# Mutating a minibinder against a Variovorax OmpA family protein

A lone phenylalanine supplied the only aromatic ring in the binding site on this OmpA family protein from Variovorax. It lay on a helix rich in alanine and leucine, near a short loop and a second helix.

Target sequence: MNFSDIPLTAIRSSLMLWITCAYSVAFATSPARMTTNVRFDENSSLLEPNAIVELERLVCKVKGARVAYLWLYAHAAKGEHNPENLALGRALAVRAFMLASSASIEHIEIRNGSDTEPIKSNATETGRAINRHVELEVNFAEGPAGWGEECGQPAPLS

Starting binder, 65 residues: MTDEEIIELLEKLIKRLKKAIEKAQKKMETGKGNTSPKEVIVFFFLQKKYVKVKLKLEKVKKRIQ

In silico complex, binder last:
Amino acid sequence: MNFSDIPLTAIRSSLMLWITCAYSVAFATSPARMTTNVRFDENSSLLEPNAIVELERLVCKVKGARVAYLWLYAHAAKGEHNPENLALGRALAVRAFMLASSASIEHIEIRNGSDTEPIKSNATETGRAINRHVELEVNFAEGPAGWGEECGQPAPLS
Amino acid sequence: MTDEEIIELLEKLIKRLKKAIEKAQKKMETGKGNTSPKEVIVFFFLQKKYVKVKLKLEKVKKRIQ
């Protein structure tokens, strides 16, 4: 080994080790999961414009990532008809949207909470409106390059 | 057409889209984990169309307020 080569080679090898370590640390500090929530009208599993806006924001935020798991936790409020089937329908609507989107998702899983897992009181309409929801939990296999300002505005639907 | 006539037409279209989406969703429910890609794509296009029409209706309603 020529030492005019060795200092440059040794310096570059050390820099490559530090760069590799920095990449490993950056991946270790990247978000491993994120959550969002979409709500539904009473006795409906229809994705209203506000739900679509939230789903499109999520698709944008995961752009360039590999999603290992997308968990869908689906719920109905007390007083809704056929709450287990309704919550399933809400989850399937969200699943269909995400499957048809540009997001790279390896697995989508559904947990049906029916009307048995309220997050707010069912005694008020305000609480019931909050309980009519699907929570989306994204678990990354490979995180996005950045959490962009470009995702602050919903895409036009026209 | 008048804005009132446009509103009536869009409301009729929304009613038909809701029925078609409900039908497509029931197909996905009965297929459970075996929902075909075609059923997913049909559901997605119906949902996107519904949202487009609903937003257009809201715009037209604002013009006459």

All structures and outcomes here came from computation, and none from experiment.

The binder's first helix crossed the target's Ser45, Leu46 and Leu92. Its second ran from the target's Ala96 and Phe97 toward Glu48 and Pro49. Each variant was made from the best design so far, the baseline, and compared with it. All mutations were in the binder.

## Isoleucine 21 to tryptophan, phenylalanine 43 to tryptophan, glutamine 47 to glycine

Ile21 had rested on target Leu46 and Phe43 on Ala93 and Ala96, while Gln47 hydrogen-bonded to the target's Leu47 backbone. This variant was predicted to bind far worse. It had no reliable placement, perhaps because the tryptophans crowded the interface while glycine loosened the helix.

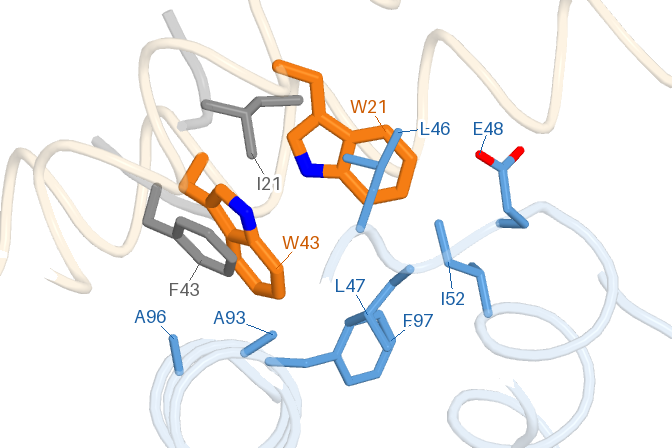
Phenylalanine 43 and isoleucine 21 to tryptophan near target Leu46, Ala93 and Ala96, with old side chains gray, new ones orange and target residues blue. Dashes in these pictures mark polar contacts in a single prediction; the description keeps to bonds found in a majority of the models.

## Valine 51 to alanine

Val51, on the second helix, had touched target Pro49, Ile52 and Leu157. Once alanine was introduced, the design became a tighter binder in the model, and the new baseline. Ala51 still met Pro49 and Ile52, though Gln47 lost its bond to the target backbone. The smaller side chain probably let the helix settle more comfortably.

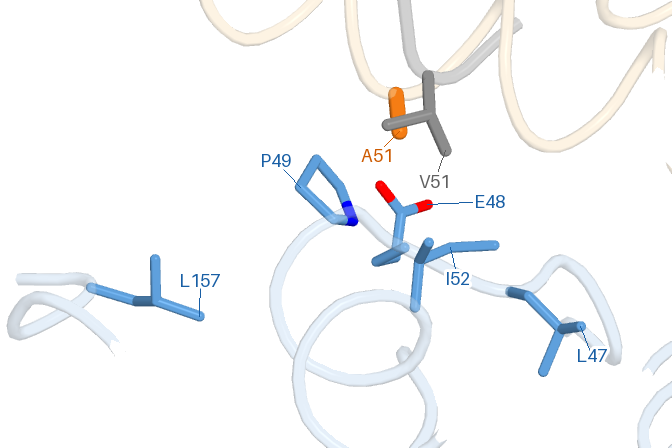
Valine 51 to alanine beside target Pro49, Ile52 and Leu157.

## Glutamine 47 to arginine, tyrosine 50 to arginine, lysine 54 to alanine

All three had held the target loop: Gln47 lay against Leu47, Tyr50 hydrogen-bonded to Glu48, and Lys54 made a salt bridge with that glutamate. These mutations greatly weakened predicted binding. No convincing complex emerged, suggesting that nearby positive charge could not replace well-placed partners for Glu48.

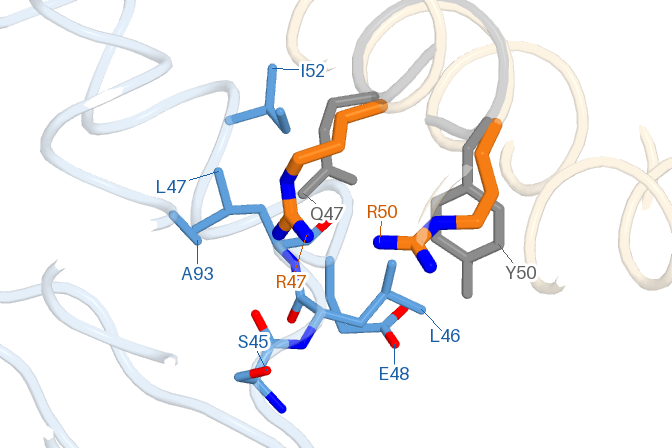
Tyrosine 50 and glutamine 47 to arginine, overlaid on the baseline pose near target Leu47 and Glu48.

## Valine 40 to isoleucine, glutamine 47 to tyrosine, lysine 48 to valine

Val40 had covered target Ala96 and Ala100, Gln47 had touched Leu47, and Lys48 had paired with Glu56. Here the prediction was for far worse binding. The binder's position was uncertain, but the missing charge at 48 or the bulk at 47 could have been responsible.

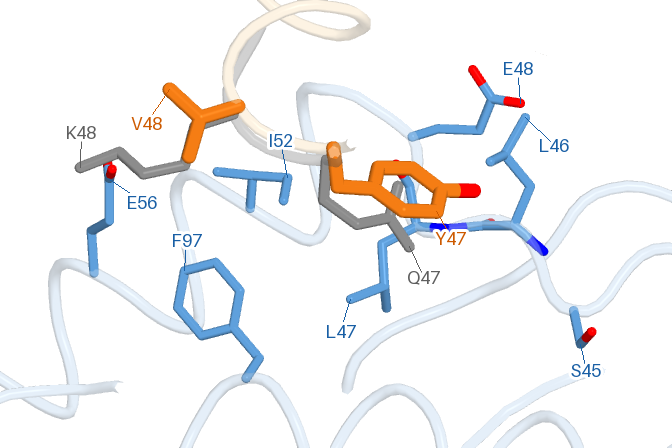
Glutamine 47 to tyrosine and lysine 48 to valine, overlaid on the baseline pose near target Leu47 and Glu56.

## Phenylalanine 44 to leucine, tyrosine 50 to tryptophan

Phe44 had leaned on target Phe97 and Ala100, and Tyr50 on Leu46 and Glu48. With both replaced, the design became a much weaker binder in the model. The new residues kept those neighbors, but Trp50 made no hydrogen bond to Glu48, and the binder's Lys54 left Pro49 and gained a salt bridge with target Asp41. Hydrophobic contact alone was apparently insufficient.

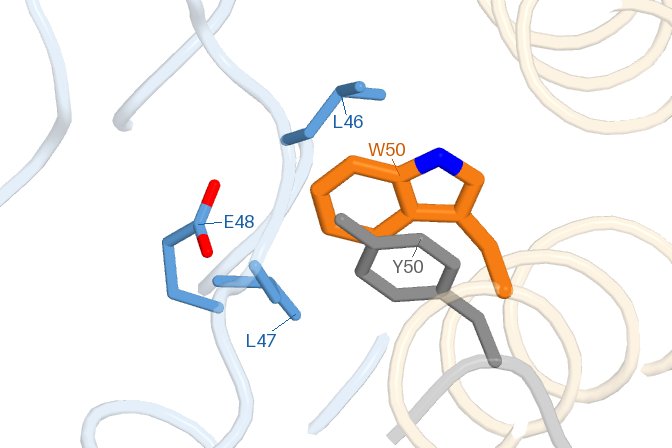
Tyrosine 50 to tryptophan against target Leu46, Leu47 and Glu48.

## Lysine 48 to asparagine, alanine 51 to tryptophan

Lys48 had bridged to target Glu56, and Ala51 had nestled against Pro49 and Ile52. The pair of mutations sharply reduced predicted binding and left no dependable pose. Tryptophan was probably too large for that spot, and asparagine could not form the salt bridge.

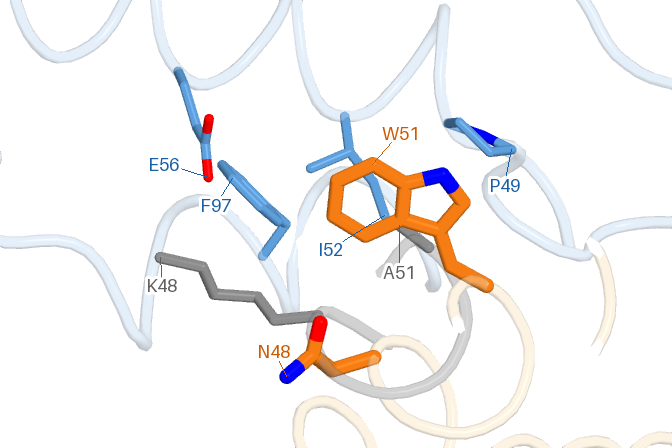
Alanine 51 to tryptophan and lysine 48 to asparagine near target Pro49, Ile52 and Glu56.

## Glutamine 25 to glutamate

Gln25, on the first helix, had hydrogen-bonded to target Ser45 and the Gly89 backbone. This variant was expected to bind worse. Glu25 only grazed Ser45, Gly89 and Ala93. Glutamate lacks the amide's hydrogen-bond donor, which may have mattered in this sequence context.

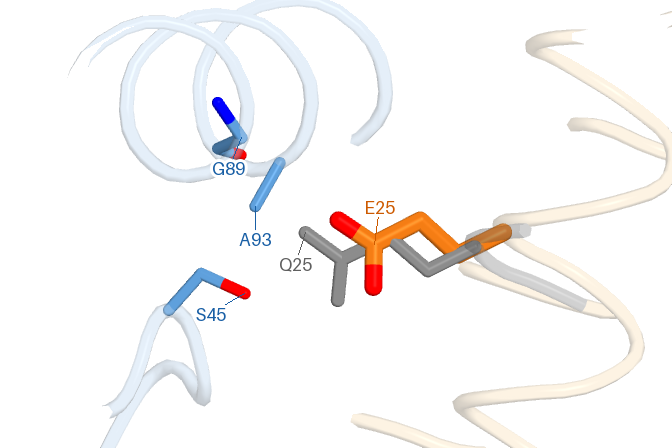
Glutamine 25 to glutamate near target Ser45, Gly89 and Ala93.

## Isoleucine 21 to leucine, tyrosine 50 to methionine, lysine 62 to threonine

Ile21 and Tyr50 had shared target Leu46, while Lys62 had no lasting contact. After these mutations, the modelled binding was weaker. Leu21 still reached Leu46 and Thr62 remained uninvolved, but Met50 let go of the loop, making the lost tyrosine the likeliest cause.

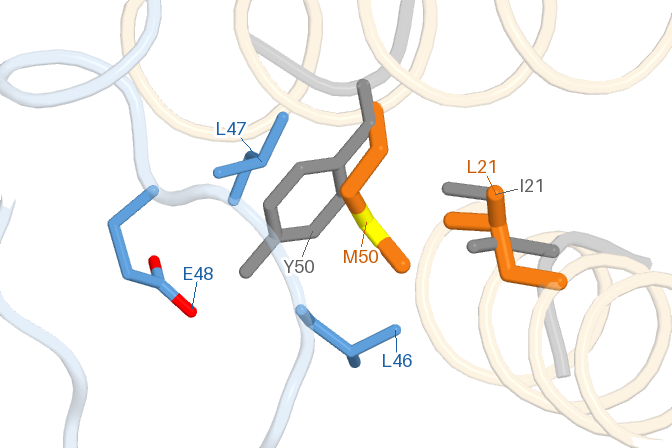
Tyrosine 50 to methionine and isoleucine 21 to leucine beside target Leu46 and Glu48.

## Lysine 48 to histidine, tyrosine 50 to methionine

Lys48 and Tyr50 had engaged the target's Glu56 and Glu48, respectively. Replacing both greatly weakened computed binding. The binder found no settled position, plausibly because neither methionine nor a mostly neutral histidine could hold those glutamates.

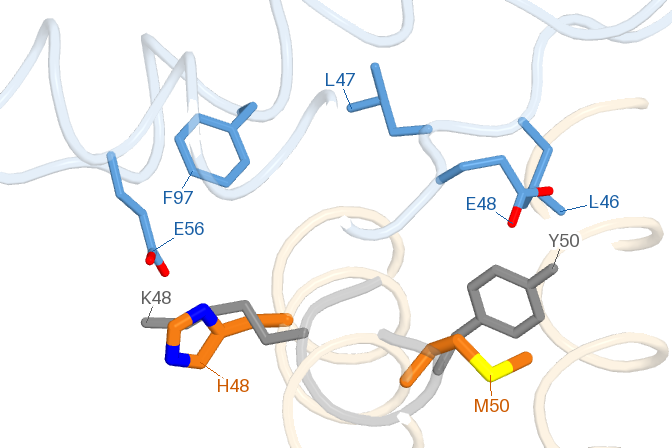
Lysine 48 to histidine and tyrosine 50 to methionine near target Glu48 and Glu56.

## Phenylalanine 44 to tryptophan, tyrosine 50 to lysine, alanine 51 to methionine

Phe44 had met target Phe97, Tyr50 had lain along the loop, and Ala51 had faced Pro49 and Ile52. The variant was predicted to bind far worse, with no trustworthy pose. Extra bulk at 44 and 51 may have compounded the loss of the tyrosine.

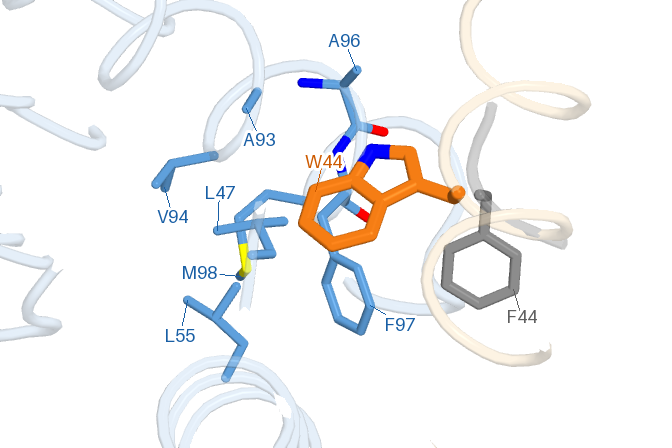
Phenylalanine 44 to tryptophan, overlaid on the baseline pose near target Ala93, Ala96 and Phe97.

## Phenylalanine 44 to histidine, glutamine 47 to methionine

Phe44 had covered target Phe97 and Ala100, and Gln47 had touched Leu47. Once both were mutated, the design became a weaker binder by calculation. His44 kept the same partners and Met47 added target Leu46, so the contacts did not explain the decline. Histidine may have been too polar for that patch.

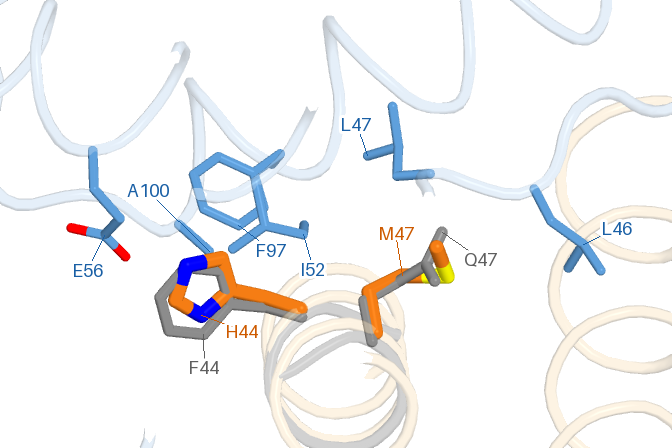
Phenylalanine 44 to histidine and glutamine 47 to methionine near target Leu47, Phe97 and Ala100.

## Valine 40 to isoleucine, isoleucine 41 to glutamine, phenylalanine 43 to leucine

Val40 and Phe43 had spanned the target's Ala93, Ala96 and Ala100, while Ile41 had no steady partner. Together these mutations greatly strengthened predicted binding and were carried forward. Ile40 added target Leu99, Gln41 reached Ala100, Leu43 sat on Ala96, and Gln47 bonded to the Ala93 backbone. The combination probably fitted this flat helical face better, though no single mutation could be credited.

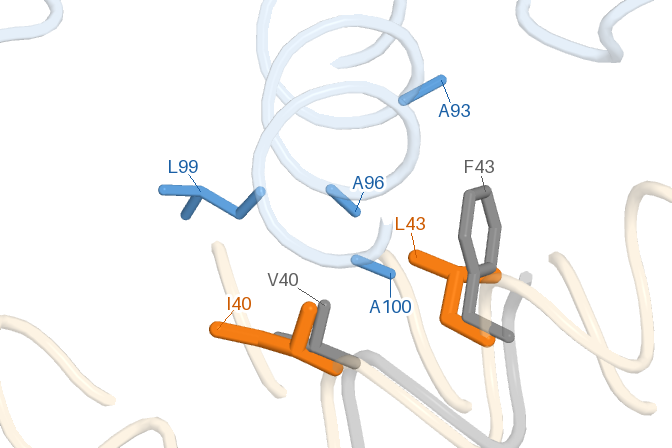
Valine 40 to isoleucine and phenylalanine 43 to leucine against target Ala93, Ala96, Leu99 and Ala100.

## Glutamine 25 to glutamate, glutamate 29 to isoleucine

In this baseline Gln25 had bonded only to target Ser45, and Glu29 had lain against Leu92. The variant was predicted to bind better and became the baseline. Glu25 kept the Ser45 bond and touched Gly89, Ile29 met Leu88, and Gln47 switched from the target's Ala93 backbone to those of Ser45 and Leu47. Since Glu25 alone had been unfavorable, it may have needed the earlier repacking or a hydrophobic neighbor in place of an acidic one.

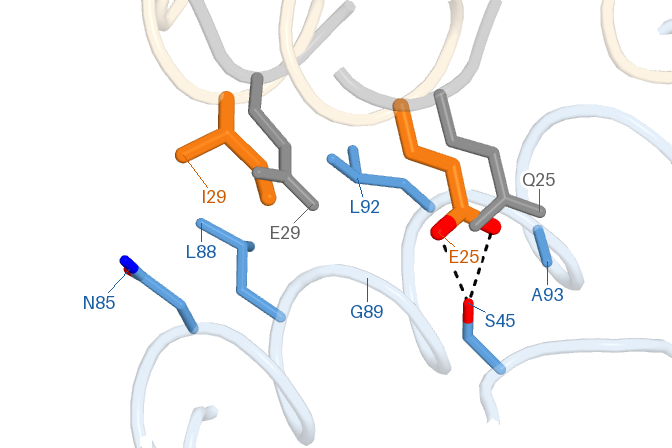
Glutamine 25 to glutamate and glutamate 29 to isoleucine near target Ser45, Leu88 and Leu92.

## Tyrosine 50 to asparagine, alanine 51 to leucine

Tyr50 had stretched along target Leu46, Leu47 and Glu48, with Ala51 on Pro49 and Ile52. With these substitutions, the modelled binding became far weaker. Asn50 merely brushed Leu46, and although Leu51 kept its partners, Gln47 lost its bonds to the loop. Leucine may have propped the helix away just as the tyrosine's grip disappeared.

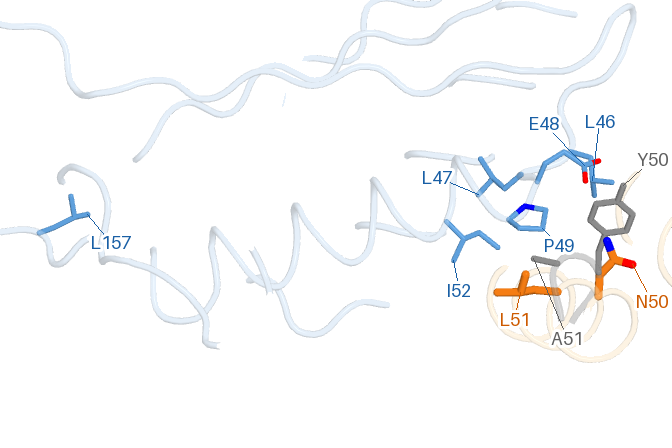
Alanine 51 to leucine and tyrosine 50 to asparagine near target Leu46, Pro49 and Ile52.

## Methionine 28 to phenylalanine, phenylalanine 44 to lysine, tyrosine 50 to glutamate

Met28 had touched target Leu92, Phe44 had covered Phe97, and Tyr50 had bonded to Glu48. These mutations severely weakened predicted binding, and no credible complex formed. Lysine on a hydrophobic patch and glutamate facing another glutamate were both plausible penalties.

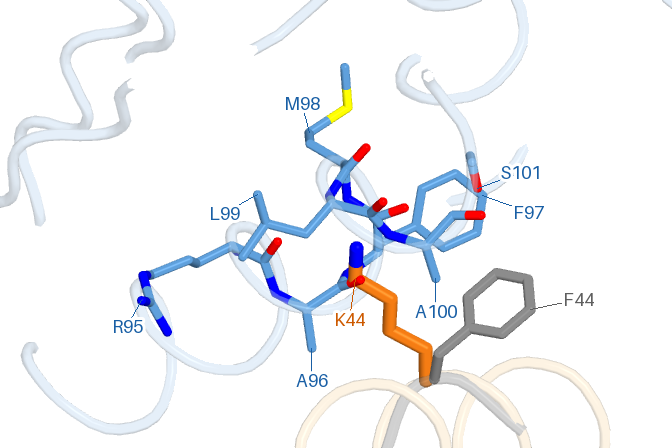
Phenylalanine 44 to lysine, overlaid on the baseline pose near target Phe97 and Ala100.

## Leucine 43 to phenylalanine, lysine 54 to tyrosine

Leu43 had sat on target Ala96, while Lys54 paired with Glu48 and touched Pro49. The calculation indicated far worse binding. The binder shifted, bringing Phe43 onto target Leu92 and Tyr54 onto Ile52, while its Lys18 took over Glu48. Losing the original salt bridge may have let the helices slide.

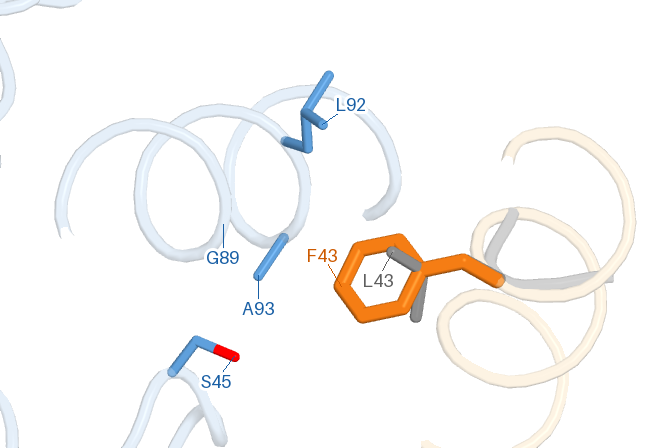
Leucine 43 to phenylalanine near target Leu92 and Ala93, with the old binder overlaid on the new pose.

## Threonine 35 to alanine, glutamine 47 to histidine

Thr35, in the binder's loop, had skimmed target Arg95, and Gln47 had bonded to the Ser45 and Leu47 backbones. Once both mutations were in, the design became a tighter binder in the model, and the new baseline. His47 kept the Leu47 bond and fitted among Leu46, Leu47 and Ala93, probably helping by spanning target loop and helix. Ala35 made little contact, but the binder's Gly33 backbone now bonded to Arg95 and Ile29 reached target Asn85, so either mutation could have contributed.

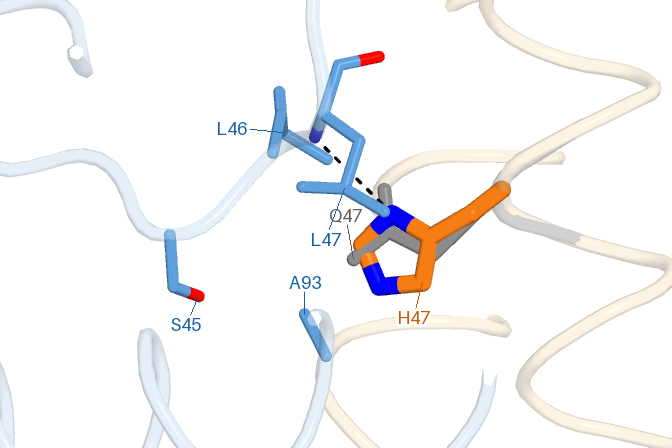
Glutamine 47 to histidine among target Ser45, Leu46, Leu47 and Ala93.

## Glutamine 41 to lysine

By now Gln41 only grazed target Ala100. Lysine left predicted binding essentially as it was and was not kept. It made no persistent contact, consistent with a position at the interface's edge.

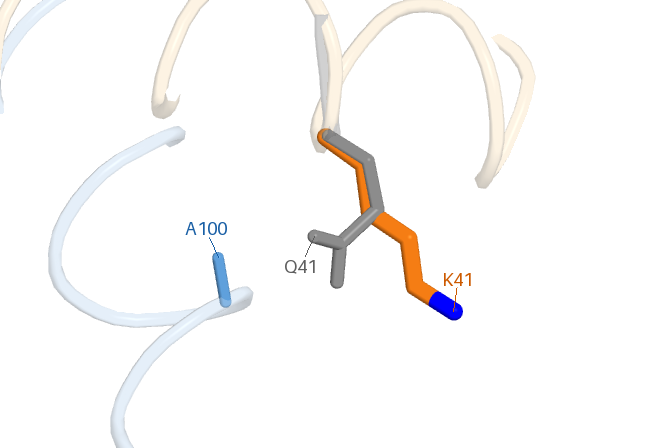
Glutamine 41 to lysine near target Ala100.

## Glutamate 8 to isoleucine, leucine 43 to phenylalanine

Glu8 had no regular partner, and Leu43 had rested on target Ala96. This variant was predicted to bind about the same, so the baseline stood. Ile8 stayed clear of the target, while Phe43 covered Leu92, Ala93 and Ala96. That tolerance suggested that lysine 54 to tyrosine had driven the earlier shift, although the backgrounds differed.

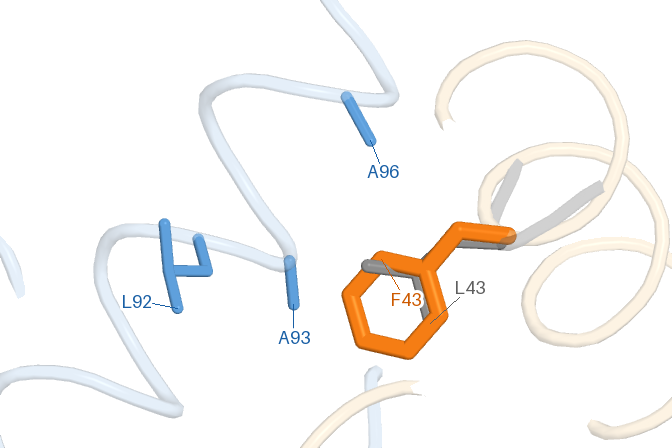
Leucine 43 to phenylalanine against target Leu92, Ala93 and Ala96.

## The final design and what the target favored

The best design was the baseline that introduced Ala35 and His47. It also carried Glu25, Ile29, Ile40, Gln41, Leu43 and Ala51, and was predicted to bind far better than the start, with a confidently modelled interface.

Final sequence: MTDEEIIELLEKLIKRLKKAIEKAEKKMITGKGNASPKEIQVLFFLHKKYAKVKLKLEKVKKRIQ

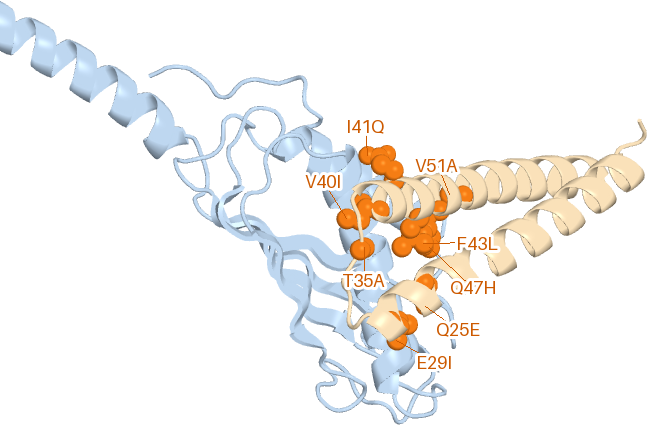
The final complex, with the target pale blue, the binder pale orange and side chains that differ from the start as orange spheres.

The predictions favored a binder that held the target's loop and helical face together. At the loop, they preferred Tyr50, with its ring along target Leu46 and a hydrogen bond to Glu48, and His47, bonded to the target backbone. The binder's Lys48 and Lys54 paired with target Glu56 and Glu48, and small Ala51 suited Pro49 and Ile52. On the helical face, they favored Phe44 against target Phe97, with aliphatic Ile40 and Ile29 on the alanines and leucines. Position 43 accepted leucine or phenylalanine, and 41 glutamine or lysine.

The predictions argued against bulk at binder position 51, replacing Phe44 or Tyr50, and giving up either lysine's salt bridge, though most of that evidence came from combined mutations.